The starting design, a 74-residue minibinder, had no reliably modelled position on its target, an AbrB-family transcriptional regulator from Thermoprotei. Every structure and outcome described here was computed, and none was measured.

Target sequence: MVKIEELVRVDSKGRITIPLTIREALDIREGMFVVVVGDRDKKEIVITPLPVSAKLVRLMMRIEDRPGVLAEITKYLADYGADIVMTKCVVIKRGDIAECEIIVDVSKTDIKQPSLIADKLKMLESVKNIEAVWFTG

Starting binder: DEDEEVEVEVIVILNGKVYVRYFTVKKSVKYVYVDVDGLKLTVYIDRDEDYYYFFIRIPGVQIEVRVYPDAFRR

Structure prediction before any mutation:
């Protein structure tokens, strides 16, 4: 209920240390992933920790740049039980090709290799190219 | 041209379930209203000409937005 306030200085490399009091309150430990979201309009940064159990796969793919393609991929991942943590897409050629990076948490699946997800997504006609690796940061 | 129409694709992930909504709106429109499973959202369409995919994350809800500066294919 009470918010924890700490004043920290950004160093010459753009780093801050999350204060120990905040790390303890949020159960943030060494080796955990956090999602960092900057909001340009509000001039705010929100940091959200992922569960300790999270197992992250990085998907890099080239997809058709048309309506419904990203939705199709998103539905497939959600139905498979992969929790989408981050999606970034950049248009390579408008109306033709986009390149997407998708980070998924597969901890609730039986995936033992990232390539299994890639192999399944390759079956979608809209996916032109895909690579999957364990995401370590 | 602000009077030109654009197609907007909003993908909402709510509790692991995916909803897709499409809008045809004037280019000058800055937001759309989305209702998924009783959750009412105001989704801002804030884009750079070089960006038109973006991902929005709030607790329990994930939103992906795609804006097409030309009308959807017919």
């Amino acid at each position: 209920m009470v918010k924890i306030e700490e004043l920290v200085r950004v160093d010459s490399k753009g780093r801050i240390t999350i204060p120990l009091t905040i790390r303890e309150a949020l159960d943030i430990r060494e080796g955990m992933f956090v999602v960092v979201v900057g909001d340009r309009d509000k001039k705010e940064i929100v940091i959200t920790p992922l569960p300790v159990s999270a197992k992250l796969v990085r998907l890099m793919m080239r997809i058709e740049d048309r309506p419904g393609v990203l939705a199709e991929i998103t539905k497939y991942l959600a139905d498979y039980g992969a929790d989408i943590v981050m999606t970034k897409c950049v248009v390579i050629k408008r109306g033709d090709i986009a390149e997407c990076e998708i980070i998924v948490d597969v901890s609730k699946t039986d995936i033992k290799q990232p390539s299994l997800i890639a192999d399944k997504l390759k079956m979608l006609e809209s996916v032109k190219n895909i690579e999957a690796v364990w995401f370590t940061g | 041209d602000e009077d030109e129409e654009v197609e907007v694709e909003v993908i909402v992930i709510l509790n692991g379930k995916v909803y897709v909504r499409y809008f045809t709106v004037k280019k000058s429109v800055k937001y759309v209203y989305v209702d998924v499973d009783g959750l009412k959202l105001t989704v801002y369409i804030d884009r750079d000409e070089d960006y038109y995919y973006f991902f929005i994350r709030i607790p329990g809800v994930q939103i992906e937005v795609r804006v097409y500066p030309d009308a959807f294919r017919r």

Each trial made substitutions in the parent, the best binder design up to that point.

## Trial 1: Ile11Arg and Tyr22Glu

With Ile11Arg and Tyr22Glu, the design was predicted to bind worse. Both put charges on previously uncharged strand positions, but neither design had a dependable placement, so contacts could not explain the result.

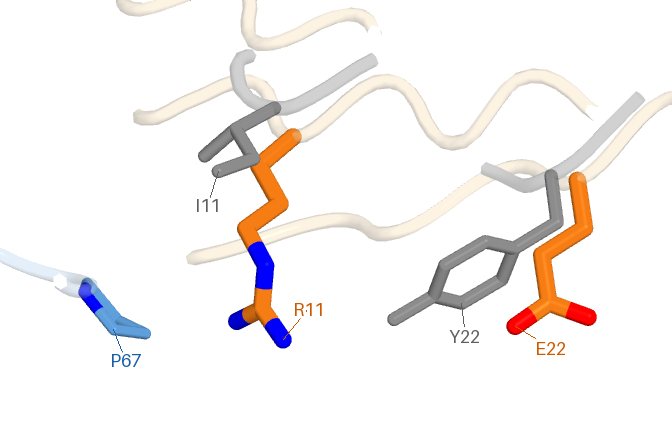
Ile11Arg and Tyr22Glu near target Pro67, with the old binder overlaid on the new pose, old side chains gray, new ones orange and target residues blue. Here and below, any dashes link polar atoms that lie close in one sampled model; the text goes by what most predictions agree on, which may be fewer bonds.

## Trial 2: Glu9Asp and Tyr53Val

Glu9Asp and Tyr53Val came out behind in the prediction. Both side chains became shorter, and the binder's position remained too uncertain to interpret.

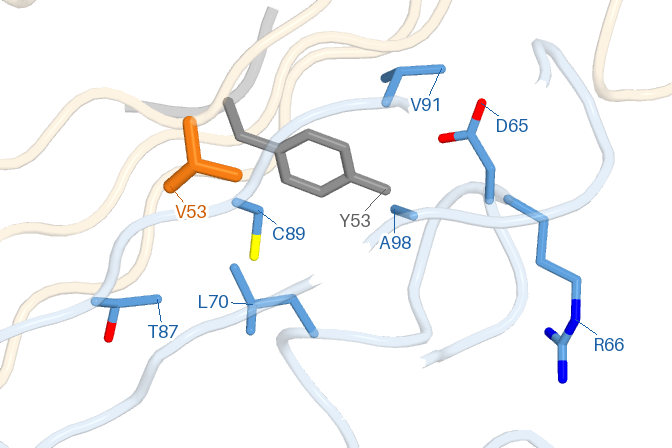
Tyr53Val near target Asp65, Leu70, Cys89 and Val91.

## Trial 3: Glu7Tyr and Tyr52Gly

Glu7Tyr and Tyr52Gly made the design far more likely to bind, by the model. A defined pose emerged, with Tyr7 on the first strand against target Pro67 and Gly52 on the fifth grazing target Val91. Aromatic rings pair well with proline, and removing bulk at position 52 may have eased the approach, although the effects were not separated. This design became the parent.

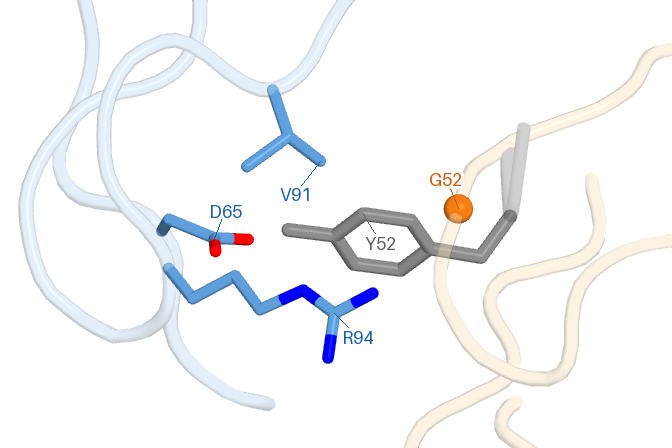
Tyr52Gly beside target Asp65, Val91 and Arg94.

## Trial 4: Arg57Glu and Phe72Met

Weaker binding was predicted for Arg57Glu with Phe72Met. Arg57 had hydrogen-bonded to the backbone of target Val85, whereas glutamate found no lasting partner. The loop residue Phe72 had rested on target Arg94 and Gly95; methionine lay against Pro67 and Gly95 instead.

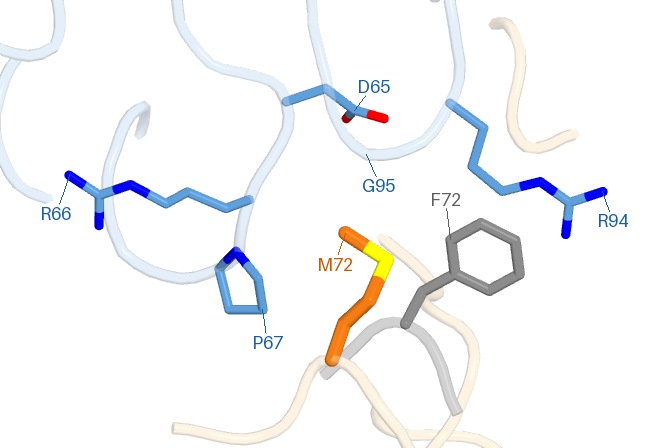
Phe72Met near target Pro67, Arg94 and Gly95.

## Trial 5: Phe55Met, Gln62Ile and Arg66Lys

Together, Phe55Met, Gln62Ile and Arg66Lys were far superior by the score and were carried forward. Phe55 had met target Thr87, and the flexible methionine reached Met86 as well. Ile62 gave up glutamine's hydrogen bond to the target's Ile84 backbone, while Lys66 preserved a salt bridge with target Asp65. Binder Tyr53 also shifted from target Asp65, Val91 and Ala98 toward Thr87 and Lys88. A closer fit along this target strand may explain the gain.

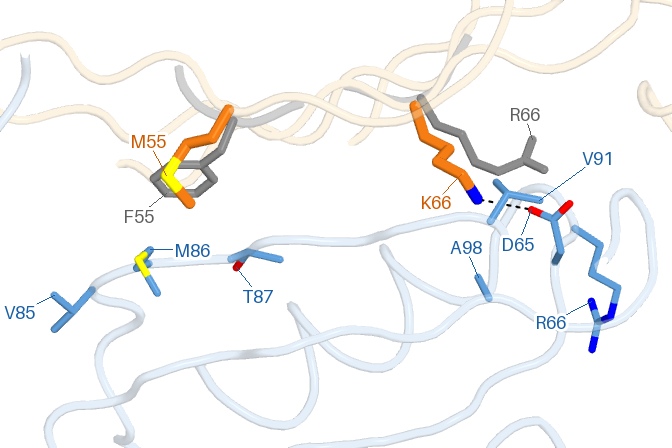
Phe55Met and Arg66Lys with target Asp65, Met86 and Thr87.

## Trial 6: Val20Ala and Tyr68Phe

The design carrying Val20Ala and Tyr68Phe was predicted to bind much worse. Alanine scarcely reached target Ala71, which valine had covered. Phe68 stayed against target Arg66 and Pro67 but, lacking a hydroxyl, lost the hydrogen bond to the Arg66 backbone. Binder Tyr53 also returned to its earlier partners, leaving several possible causes.

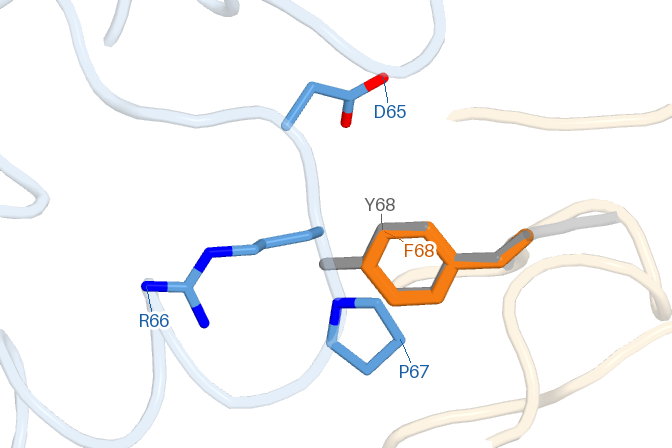
Tyr68Phe against target Asp65, Arg66 and Pro67.

## Trial 7: Glu9Tyr, Val20Leu and Met55Tyr

Glu9Tyr, Val20Leu and Met55Tyr left the design far less likely to bind, by the model. In the parent, Glu9 hydrogen-bonded to the target's Gly68 backbone, Val20 met its Ala71, and Met55 its Met86 and Thr87. The variant could not be placed reliably, perhaps because the larger side chains crowded the interface.

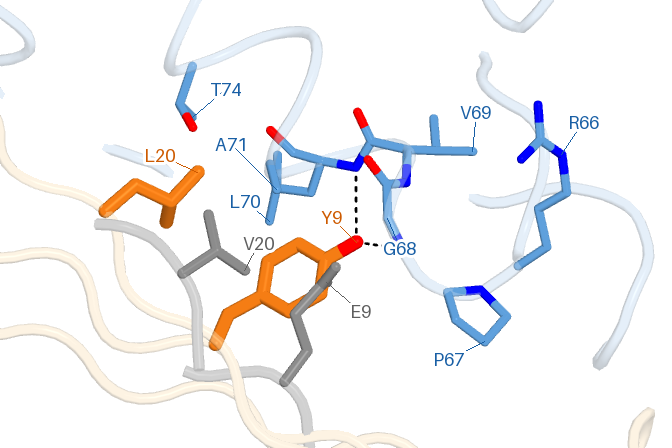
Glu9Tyr and Val20Leu near target Gly68, Leu70 and Ala71.

## Trial 8: Val20Phe and Tyr53Leu

Val20Phe with Tyr53Leu fell far behind in the prediction. Phe20 reached target Lys75 as well as Ala71. Leu53 kept some of tyrosine's packing but lost target Lys88 and the hydrogen bond to the Thr87 backbone, and binder Glu64 parted from target Leu70. These losses, or excess bulk at position 20, may have been responsible.

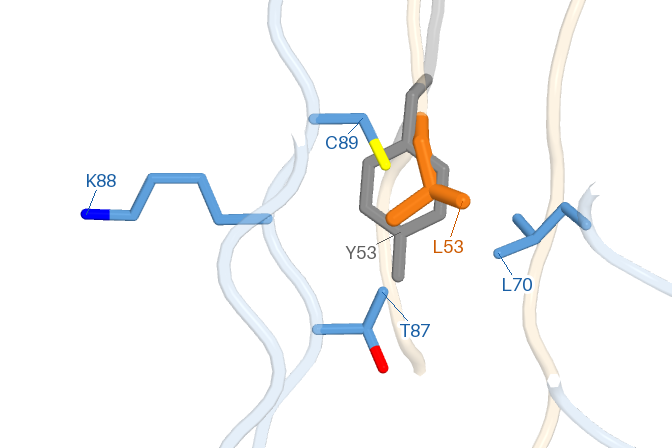
Tyr53Leu among target Leu70, Thr87, Lys88 and Cys89.

## Trial 9: Tyr51Val and Tyr68Phe

For Tyr51Val and Tyr68Phe, predicted binding was much weaker. Target Arg94 lost its contacts with binder loop positions 51 and 72, and Val51 only brushed target Val91. Phe68 again lacked the bond to the target's Arg66 backbone, which suggested, without isolating it, a role for the hydroxyl.

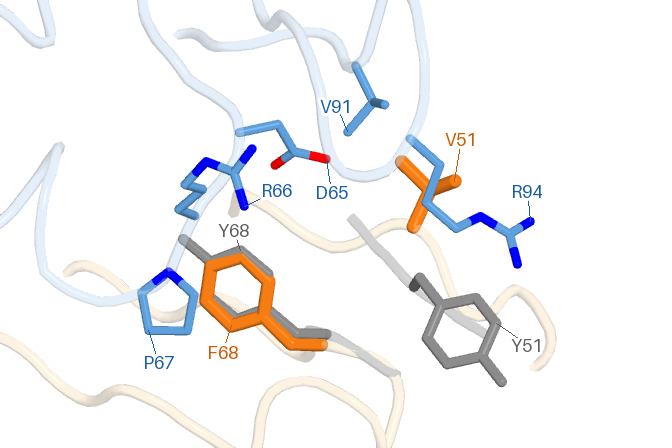
Tyr68Phe and Tyr51Val with target Arg66, Pro67, Val91 and Arg94.

## Trial 10: Ile11Val and Tyr68Arg

Ile11Val and Tyr68Arg were far inferior by the score. Ile11 had nestled against Leu70, Ala71 and Thr74 of the target helix, and Tyr68 against the preceding loop. With one shortened and the other replaced by a flexible cation, the pose became uncertain, possibly because both supports were disturbed.

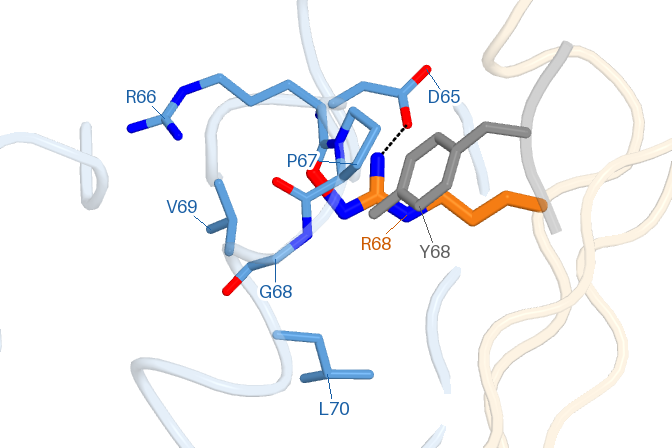
Tyr68Arg beside target residues Asp65 to Leu70.

## Trial 11: Met55Tyr and Glu64Asn

After Met55Tyr and Glu64Asn, the design was predicted to bind worse. Tyr55 left target Met86 for Lys88 and Cys89, hydrogen-bonding to the latter's backbone, while binder Tyr53 withdrew from target Thr87 and Lys88. The shorter Asn64 lost glutamate's hydrogen bonds to target Thr74 and Thr87, which may have outweighed the new bond.

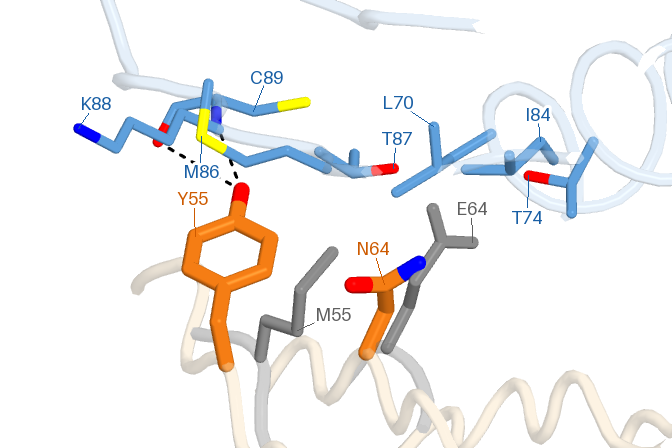
Met55Tyr and Glu64Asn near target Thr74, Met86, Thr87 and Cys89.

## Trial 12: Tyr7Met and Gly16Leu

By the model, Tyr7Met and Gly16Leu made binding much less likely. Met7 still lay on target Pro67, and position 16 merely traded a glancing contact with target Ala78 for one with Asp83. These contacts explained little; the aromatic ring, or glycine's backbone freedom in a loop, may have mattered.

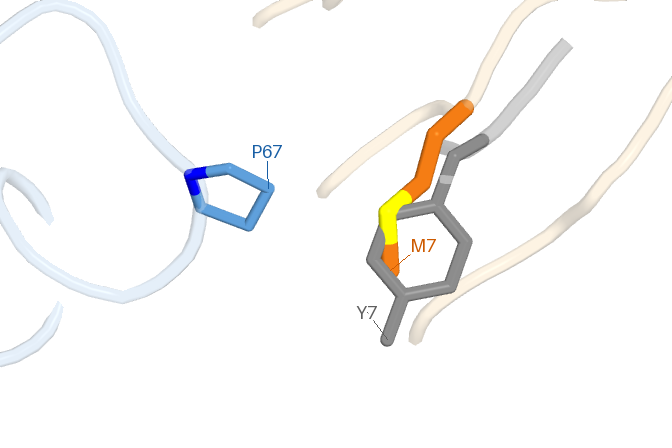
Tyr7Met against target Pro67.

## Trial 13: Phe54Lys and Lys66Ser

With Phe54Lys and Lys66Ser, the design was predicted to bind more tightly and became the parent. Position 54 had no persistent target contact before or after. Ser66 gave up the salt bridge to target Asp65, and binder Tyr53 left target Thr87 and Lys88 to hydrogen-bond with Asp65 and lie against Val91 and Ala98. The salt bridge thus appeared dispensable, though the source of the gain was unclear.

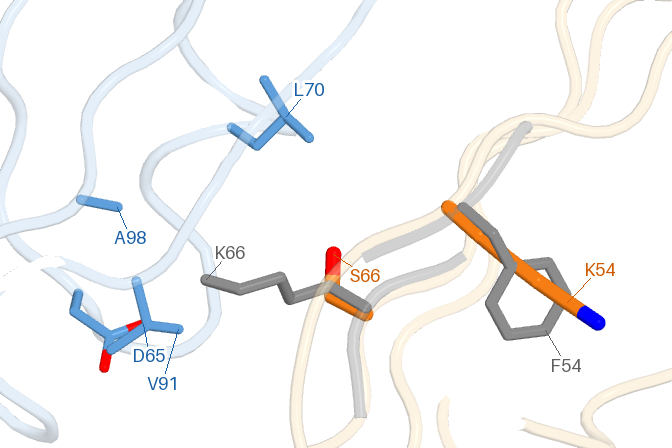
Lys66Ser and Phe54Lys with target Asp65, Leu70, Val91 and Ala98.

## Trial 14: Met55Ala and Pro69Lys

Met55Ala and Pro69Lys came out behind the new parent in the prediction. Alanine lost target Met86 and hardly reached Thr87, while Lys69 abandoned proline's contact with target Arg94. Binder Ile11, Ile13 and Glu64 also lost interactions with target Thr74, suggesting a wider loosening.

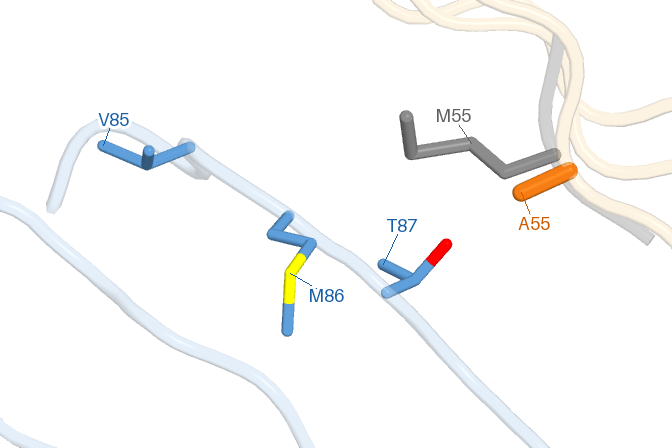
Met55Ala beside target Val85, Met86 and Thr87.

## Trial 15: Glu9Gln and Tyr68Arg

Much worse binding was predicted for Glu9Gln with Tyr68Arg. The parent's residues had hydrogen-bonded to the target backbone at Gly68 and Arg66, respectively. As with the earlier Arg68 variant, no dependable pose remained, consistent with a preference for tyrosine there, although Gln9 may have contributed.

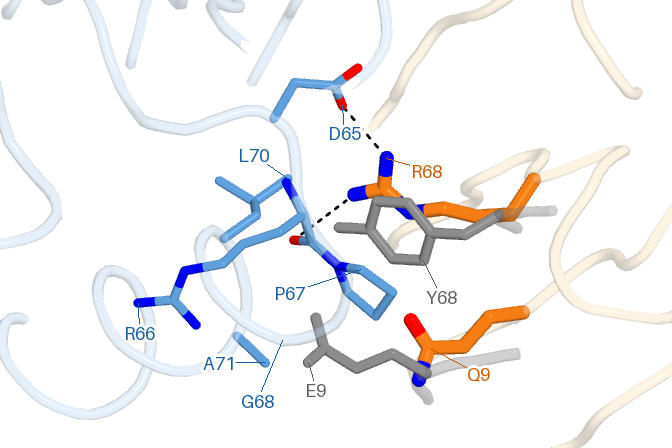
Tyr68Arg and Glu9Gln near target Arg66, Pro67 and Gly68.

## Trial 16: Tyr51Ser and Tyr53Ala

Tyr51Ser and Tyr53Ala proved far inferior by the score. Ser51 only skimmed target Arg94, where the ring had rested. Tyr53 had spanned target Asp65, Leu70, Cys89, Val91 and Ala98, whereas alanine just grazed Cys89, probably leaving this largely nonpolar patch unfilled.

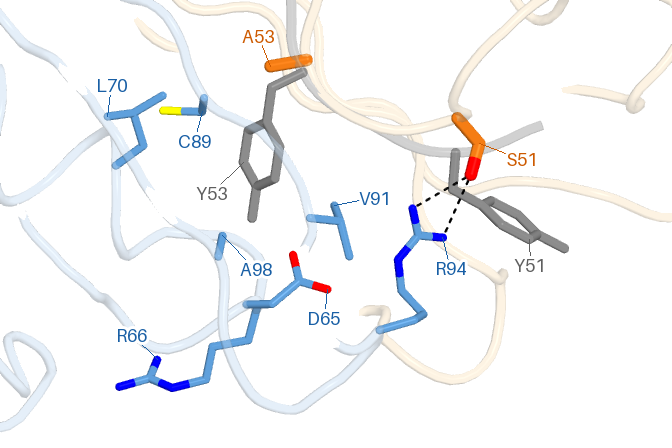
Tyr53Ala and Tyr51Ser with target Asp65, Cys89, Val91 and Arg94.

## What the target wants from a binder

The best design came from trial 13 and was predicted to bind far better than the start, with a confidently modelled interface. It carried Glu7Tyr, Tyr52Gly, Phe54Lys, Phe55Met, Gln62Ile and, by way of lysine, Arg66Ser.

Final binder: DEDEEVYVEVIVILNGKVYVRYFTVKKSVKYVYVDVDGLKLTVYIDRDEDYGYKMIRIPGVIIEVSVYPDAFRR

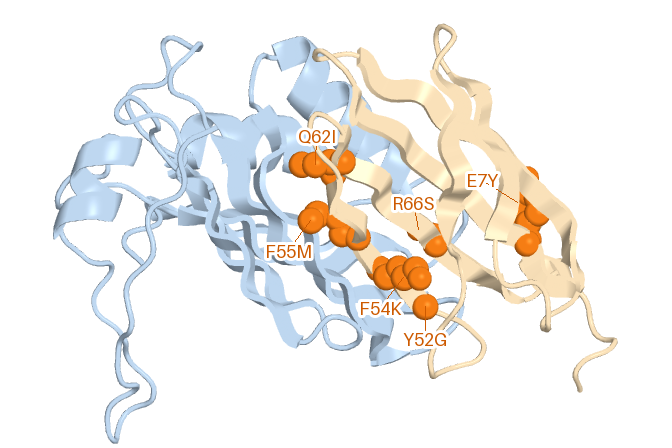
The final complex, with the target pale blue, the binder pale orange and side chains that differ from the start as orange spheres.

The predictions favored aromatic binder residues against the target's loops: Tyr7 on Pro67, Tyr68 bonded to the Arg66 backbone, and Tyr51 and Phe72 on Arg94. Binder Tyr53 combined a ring for the nonpolar patch with a hydrogen bond to target Asp65. The target helix suited the binder's branched aliphatic Ile11, Ile13, Val18 and Val20, and the neighbouring target strand suited its flexible Met55. Polar anchors came from binder Glu9 and Arg57, bonded to the target backbone, and from Glu64, long enough to join target Thr74 and Thr87.

Since substitutions always came in groups, individual preferences remain inferences. The predictions favored keeping glycine at binder positions 16 and 52, and went against designs that replaced the interface tyrosines, resized Val20, shortened Met55 or Glu64, or reversed the charge of Arg57.